Researcher: The target is Ribonuclease VapC, from bacteria.

Target sequence: MEHALILETTFLIDLEREFVKGENGPAQRFLESHATCRLFITPTIAGELAAGTSLAERGRWERFLSPLRVLPITDDVSWEYGRASRYLRDNGAMIGGNDLWIAATAVAHGVPVVTRNTRHYRRVPGLDVRGYSMDG

Starting antibody Fv: VH: EVQLVQSGAEVKKPGESLKISCKGSGYTSDEYFVGWVRQMPGKGLEWMGIIYPGDSDIRYSPSFQGQVTISADKSITTAYLQWSSLKASDTAMYYCARVELLFQQTYWGQGTLVTVSS VL: DIVMTQTPLSSPVTLGQPASISCRSSQSLENFLGLIYLSWLQQRPGQPPRLLIYDAYYRASGVPDRFSGSGAGTDFTLKISRVEAEDVGVYYCMQYLQMQITFGGGTKVEIK

This is the structural model for those sequences.
């Protein structure tokens, strides 16, 4: 049984939107059905959050991240980035640089990515991509 | 820098329609809500309604349900507040407020004074 | 609906002395990631509202450090350590959970 998930930025946004709306929506239901999973982010996701003005304070940023673990960028991650980059370039299917770092981290660590952008991430070979929405 | 610019002051007669606007600029996030707030002369802030432009989900305060229409055009980052038939009791200052997800920043427009008198 | 109860209604203060404003919500304003959906606003006479404090604790850009926020759960406080003449105005707590923006009744800070 897979027990780890990377929570990508769009998933975190959808969770917050559902919470602010007072809804038990698809993102919240996904998290509930995976309640025993270890929850991760990547350094790229953490950096995207720190770029927001409301999380610019180091202590607040650290507190926001405290329920989540950060998967490191290792040599294996860098190798997977290069490999995926070549494949996507050769197939005219490039994705954004931040997304590719997230994907490479996920592939190297063998951890699925939970994201709204499933088609986007599924372009990356070897990546386990989990969706949670039936959005039209 | 994030800015919310509201349409100018309005002087109207009872029974006339009105649509005022709130245009945002200077931001990169498209995950936000826009609220409309009334302030009667000498009174506090009253929430009128809120819209999520991403899917046009709208919630009205019970006091304003059926009294106004809130809408948005996400393509030009503009929200609207609209009356089909103004009353003298609608004389007030109207503010828009933008609330961003994850960042929890709140931005306020400069206000639109609406005066309704015979 | 989430009700915000704000006290006092009026806070006349001697220049240079502290002021403290309390706000209580009818339910918790925290999510499971620790974000707190509580803001403090300042409205100077004749001006639109201005964000002072967000996430219960953090000063907005350009807000002097004499302003501080604290609290958790349902009980929140805004403090002004040394009131200055420019601090005259009305202060509101605000929340926006459940797609509802609700405000406290306001606290008028004035120099006595």
């Amino acid at each position: 049984m897979e027990h780890a998930l990377i929570l990508e930025t769009t998933f975190l946004i959808d969770l917050e939107r559902e919470f602010v709306k007072g809804e038990n929506g698809p993102a919240q239901r996904f998290l509930e059905s995976h309640a025993t999973c270890r929850l991760f982010i990547t350094p790229t996701i953490a950096g995207e959050l720190a770029a927001g003005t409301s999380l610019a304070e180091r202590g607040r940023w650290e507190r926001f991240l405290s329920p989540l673990r950060v998967l490191p960028i290792t040599d294996d991650v860098s190798w997977e980035y290069g490999r995926a980059s070549r494949y996507l370039r050769d197939n005219g299917a490039m994705i954004g640089g931040n997304d590719l770092w997230i994907a490479a981290t996920a592939v190297a660590h063998g951890v699925p990515v939970v994201t709204r952008n499933t088609r986007h991430y599924r372009r990356v070979p070897g990546l386990d991509v989990r969706g949670y929405s039936m959005d039209g | 820098e994030v800015q919310l610019v509201q349409s100018g002051a309005e002087v109207k007669k009872p029974g006339e329609s009105l649509k005022i606007s709130c245009k945002g600029s200077g931001y990169t996030s498209d995950e936000y809500f826009v609220g409309w707030v009334r302030q009667m002369p000498g009174k506090g802030l009253e929430w009128m309604g809120i819209i999520y432009p991403g899917d046009s989900d709208i919630r009205y305060s019970p006091s304003f349900q059926g009294q106004v229409t809130i809408s948005a055009d996400k393509s030009i980052t503009t929200a609207y507040l609209q009356w089909s038939s103004l009353k003298a009791s609608d004389t007030a200052m109207y503010y828009c407020a933008r609330v961003e997800l994850l960042f929890q920043q709140t931005y306020w427009g400069q206000g639109t004074l609406v005066t309704v008198s015979s | 609906d989430i009700v915000m109860t704000q006290t006092p209604l009026s806070s006349p203060v001697t220049l240079g002395q502290p002021a403290s404003i309390s706000c209580r919500s009818s339910q918790s304003l925290e999510n499971f990631l620790g974000l707190i959906y509580l803001s403090w606003l300042q409205q100077r006479p004749g001006q639109p509202p201005r964000l002072l404090i967000y996430d219960a604790y953090y000063r907005a850009s350009g807000v002097p450090d004499r302003f501080s926020g604290s609290g958790a759960g349902t009980d929140f406080t805004l403090k002004i350590s040394r009131v200055e003449a420019e601090d005259v105005g009305v202060y509101y707590c605000m929340q926006y959970l459940q797609m509802q923006i609700t405000f406290g009744g306001g606290t008028k800070v004035e120099i006595k």

Modeller: Every structure here is predicted, and each effect rests on a model's assessment of the interface, not on measurement.

Researcher: Numbering runs sequentially along each chain, with H: and L: marking the antibody's heavy and light chains and target residues unprefixed. H:D57, in CDR-H2, forms a salt bridge with K21 but lies near the like-charged E23. What does H:D57Y do?

Modeller: It is predicted to bind worse than the start, which remains the current lead. The model cannot place this variant reliably, but the attraction to K21 probably outweighs any repulsion from E23.

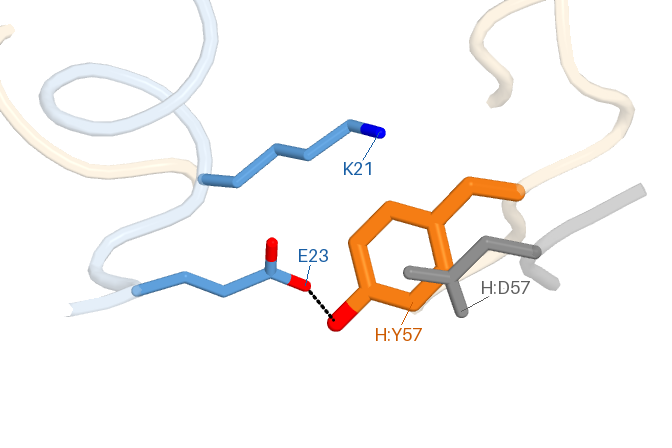
H:D57Y beside K21 and E23, with the old side chain gray, the new one orange and target residues blue. Throughout, dashed lines are the polar contacts of just the one model drawn; some don't hold up in repeat predictions, and the text doesn't count them.

Researcher: In CDR-L3, L:L97 rests against F19. What about L:L97N?

Modeller: It scores about level with the current lead and is not kept. Asparagine still meets F19, while H:L102 gains contact with R60 and F64, and H:F103 shifts from S54 to T53. The position apparently tolerates a polar side chain of similar size.

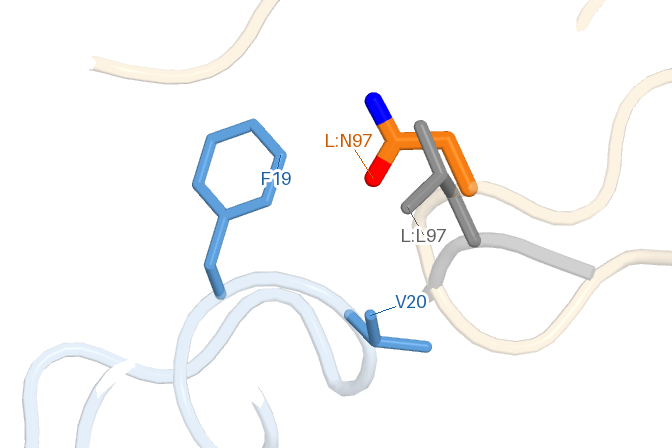
L:L97N with target residues F19 and V20.

Researcher: And L:L97I, at that same contact with F19?

Modeller: This variant is predicted to bind better and becomes the current lead. Isoleucine also touches F19, and H:R59 loses its salt bridge to E23. The contacts do not explain the gain, though branching nearer the backbone may fit the ring better.

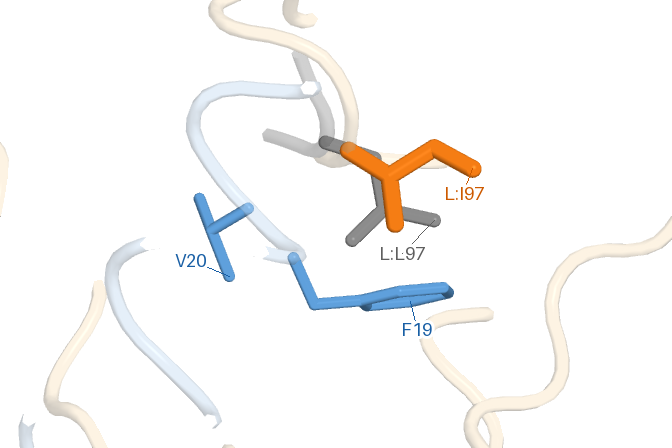
L:L97I with target residues F19 and V20.

Researcher: H:F33, in CDR-H1, lies against V20 and K21 on a target helix. How does H:F33Y fare?

Modeller: It is far less likely to bind, by the model, and no dependable arrangement of the complex emerges. Tyrosine adds only a hydroxyl, so the site may lack room or a hydrogen-bond partner for it.

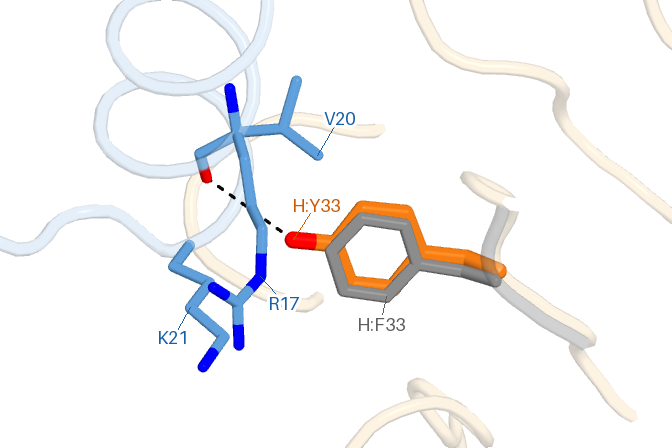
H:F33Y near R17, V20 and K21.

Researcher: In CDR-H3, H:F103 touches G52 and S54 in a target loop, with a backbone hydrogen bond to S54. What follows from H:F103S?

Modeller: The replacement is predicted to boost binding and joins L:L97I in the current lead. Serine stays against S54, L:N31 gains a hydrogen bond to E16, and L:Y58 reaches E57. H:L102 gives up L12, I13 and its backbone bond to E16. A smaller side chain may let the surrounding loops settle more comfortably.

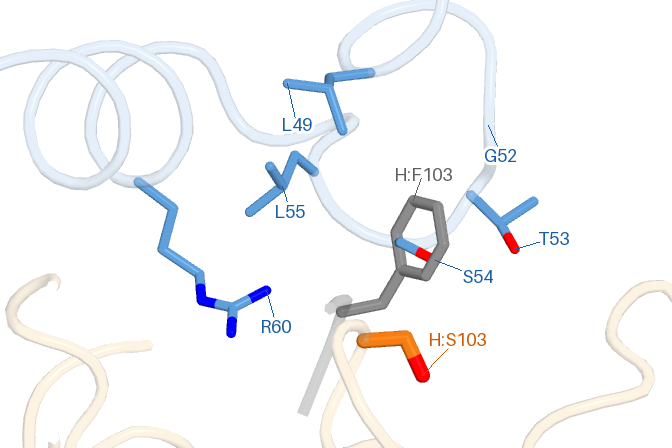
H:F103S amid G52, T53, S54 and R60.

Researcher: Suppose H:F33I replaces the ring that covers V20 and K21.

Modeller: That scores below the current lead. Isoleucine finds no consistent hold on the target. The L:N31 bond to E16 and the L:Y58 contact with E57 go, although contacts with R60 and R63 appear elsewhere. Being hydrophobic seems insufficient without the ring's reach.

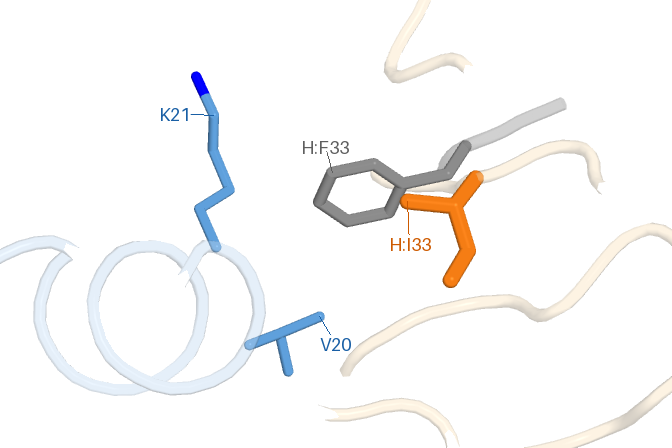
H:F33I beside V20 and K21.

Researcher: H:Y52, in CDR-H2, lies along R17 and K21 and hydrogen-bonds to R17. What happens with H:Y52V?

Modeller: It is predicted to bind far worse. Valine only grazes K21, and H:L101 leaves E16, while L:Y37 gains contact with E16 and H:Q104 bonds to R60. Tyrosine probably supplies both a broad face for the long basic side chains and a polar tip, neither of which valine offers.

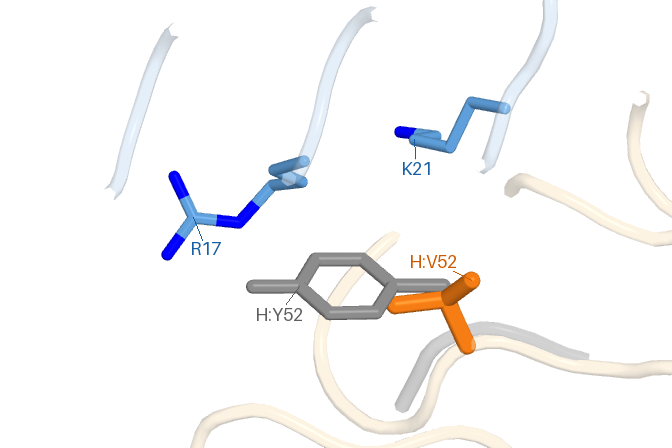
H:Y52V beside R17 and K21.

Researcher: L:Y58, in CDR-L2, contacts E57 and R60. How does L:Y58E compare?

Modeller: By the model, it is less likely to bind. Glutamate stays against R60 and forms a salt bridge with R63, but leaves E57. Contacts around E16 rearrange, and L:L33 loses F64. The new charge pair may not repay the loss of the aromatic surface.

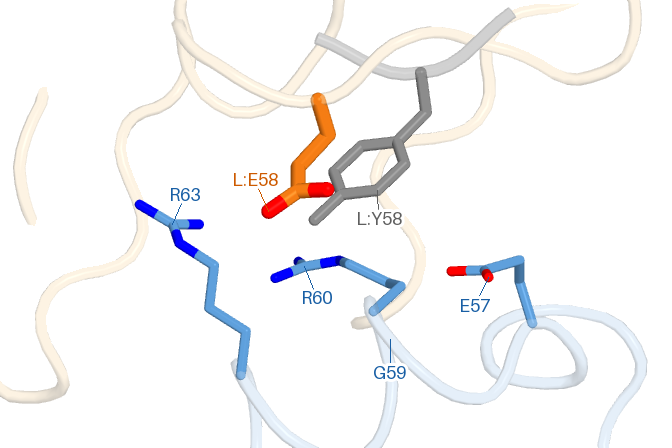
L:Y58E among E57, R60 and R63.

Researcher: H:E31, in CDR-H1, touches I13 and pairs with the charge of R17. What about H:E31D?

Modeller: This is predicted to diminish binding. Aspartate keeps the salt bridge but misses I13, and H:L101 loses E16. Since the charge is unchanged, glutamate's extra length probably makes the difference.

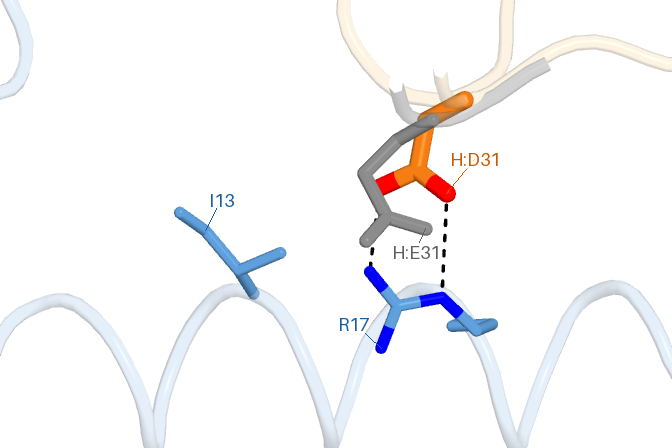
H:E31D with I13 and R17.

Researcher: In CDR-L3, L:M99 leans on K21, and its backbone hydrogen-bonds to that of V20. What does L:M99W do?

Modeller: It scores far below the current lead. Tryptophan retains both interactions, H:R59 regains its salt bridge to E23, and H:L101 loses E16. Those changes hardly explain so large a drop, though the bulky ring may strain the local fit.

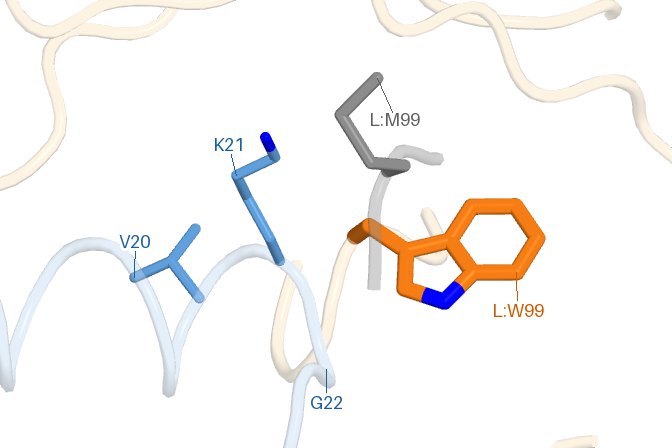
L:M99W near V20, K21 and G22.

Researcher: What if H:F33, over V20 and K21, takes the replacement H:F33V?

Modeller: The variant is predicted to bind worse. Like isoleucine, valine makes no lasting target contact, and L:Y58 again trades E57 for R63. A short, branched side chain seems unable to span the gap to the helix.

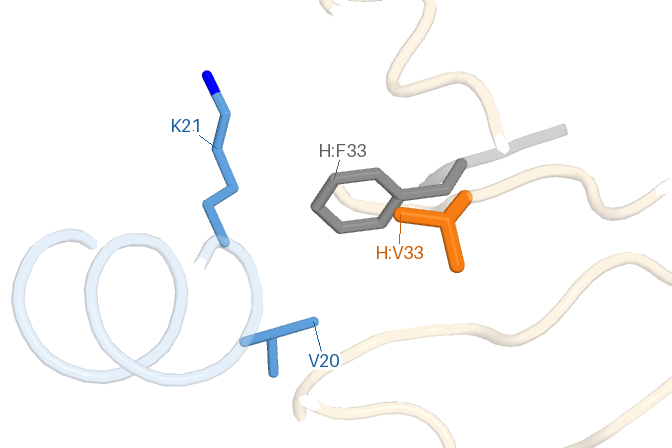
H:F33V beside V20 and K21.

Researcher: And H:F33Y at those same contacts, now that the current lead carries H:F103S?

Modeller: It scores far below the current lead here too. Tyrosine touches V20 but not K21, which suggests that the hydroxyl displaces the ring. The penalty appears with either residue at H:103.

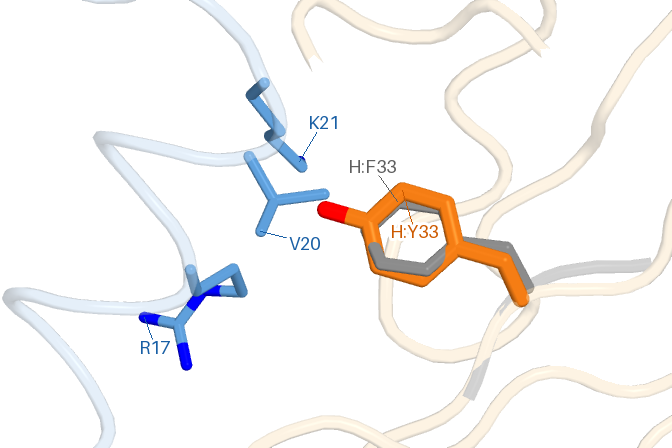
H:F33Y with R17, V20 and K21.

Researcher: L:N31, in CDR-L1, hydrogen-bonds to E16 and sits against F19. How does L:N31S fare?

Modeller: It is predicted to bind far better and is carried into the current lead. Serine preserves both interactions. Nearby, L:F32 gains contact with P67, L:L33 with L12 and L:Y37 with E16, while H:E31 releases I13. The shorter hydrogen-bond donor plausibly lets CDR-L1 sit closer to the target.

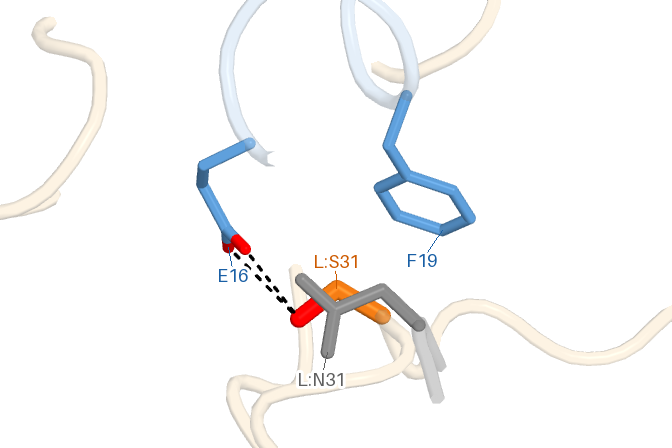
L:N31S beside E16 and F19.

Researcher: H:S103 contacts S54. What is the effect of H:S103Q?

Modeller: The replacement is predicted to diminish binding. Glutamine moves onto T53 and hydrogen-bonds to its backbone. Some contacts appear elsewhere, including a bond from H:Q104 to R60, but H:L102 loses S54, L:Y58 loses E57, and L:Y37 lies less closely against E16. With serine ahead of both phenylalanine and glutamine, small size seems to matter here.

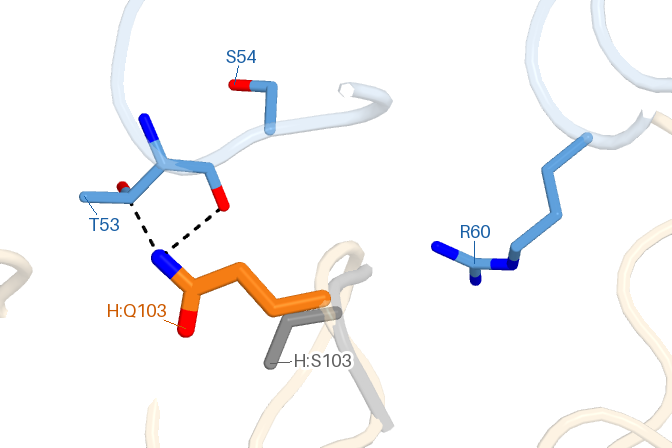
H:S103Q near T53, S54 and R60.

Researcher: L:Y58 now hydrogen-bonds to the backbone of R60, besides touching E57 and R60. What does L:Y58E do in this setting?

Modeller: It scores below the current lead. Glutamate again touches R60 and pairs with R63, but the backbone bond and the E57 contact disappear. L:G34 also loses its backbone bond to R63, and L:F32 leaves P67. In both settings, tyrosine's shape seems more useful than added charge.

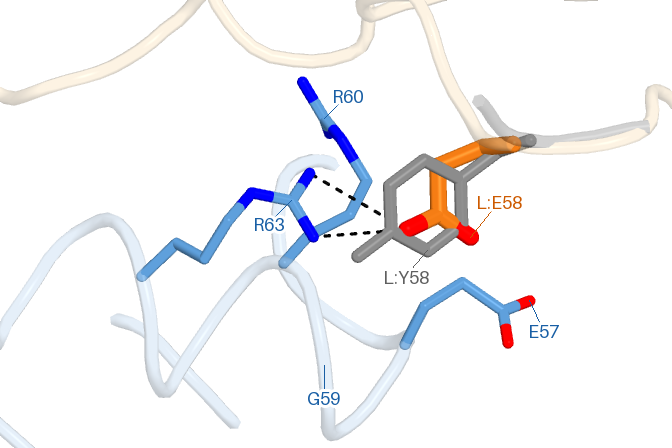
L:Y58E with E57, R60 and R63.

Researcher: L:L35, in CDR-L1, meets F64 on a target helix. What about L:L35Y?

Modeller: That variant is less likely to bind, by the model. Tyrosine reaches E16 and R60 as well as F64, and H:E31 regains I13, while L:F32 loses P67. Despite its wider reach, the ring may crowd charged target residues that already have partners.

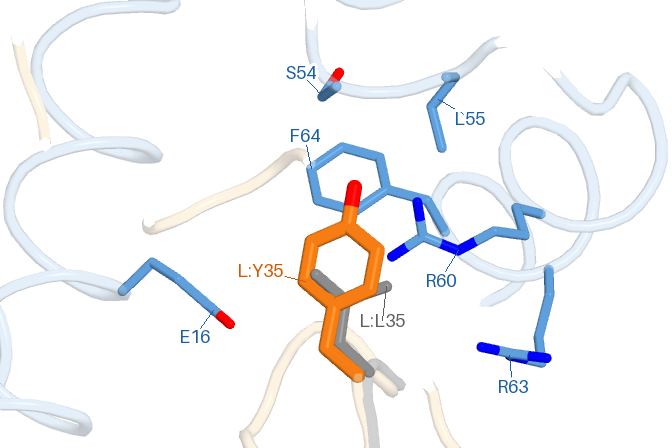
L:L35Y among E16, R60 and F64.

Researcher: Which design ranks highest overall?

Modeller: The one combining L:L97I, H:F103S and L:N31S. It is predicted to bind far better than the start, with a confidently modelled interface.

Its sequence: VH: EVQLVQSGAEVKKPGESLKISCKGSGYTSDEYFVGWVRQMPGKGLEWMGIIYPGDSDIRYSPSFQGQVTISADKSITTAYLQWSSLKASDTAMYYCARVELLSQQTYWGQGTLVTVSS VL: DIVMTQTPLSSPVTLGQPASISCRSSQSLESFLGLIYLSWLQQRPGQPPRLLIYDAYYRASGVPDRFSGSGAGTDFTLKISRVEAEDVGVYYCMQYIQMQITFGGGTKVEIK

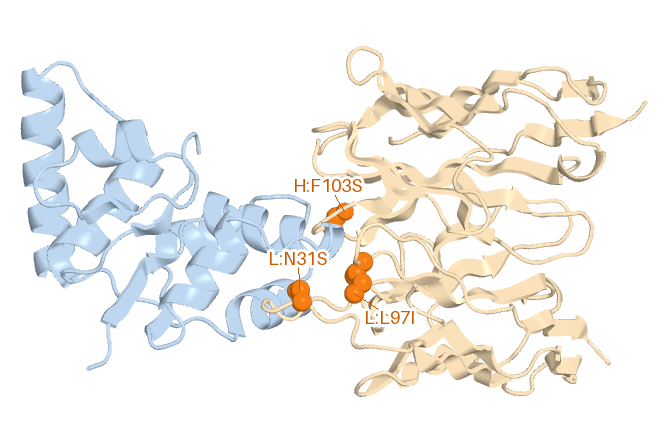
The whole final complex, with the target pale blue, the binder pale orange and the side chains that differ from the start as orange spheres.

Researcher: What does this target want from a binder?

Modeller: Along the helix from E16 to K21, the predictions favor aromatic faces flanked by acids. That means phenylalanine at H:33 over V20 and K21, tyrosine at H:52 along R17 and K21, glutamate at H:31 for R17, and aspartate at H:57 for K21. They also favor a small hydrogen-bond donor at L:31 for E16, isoleucine at L:97 against F19, and methionine over tryptophan at L:99.

Across the region from S54 to F64, they favor a small residue at H:103, tyrosine at L:58 against R60, and leucine at L:35 against F64. The salt bridges from H:D55 and L:D55 and the contacts of H:L101, H:L102 and L:Y37 also support the modelled interface, though no variant probes them.

The predictions argue against shrinking or hydroxylating H:F33, removing the ring at H:52, shortening H:E31, and trading L:Y58 for a salt bridge. They also disfavor extra bulk at H:103, L:35 and L:99, even where it brings new contacts.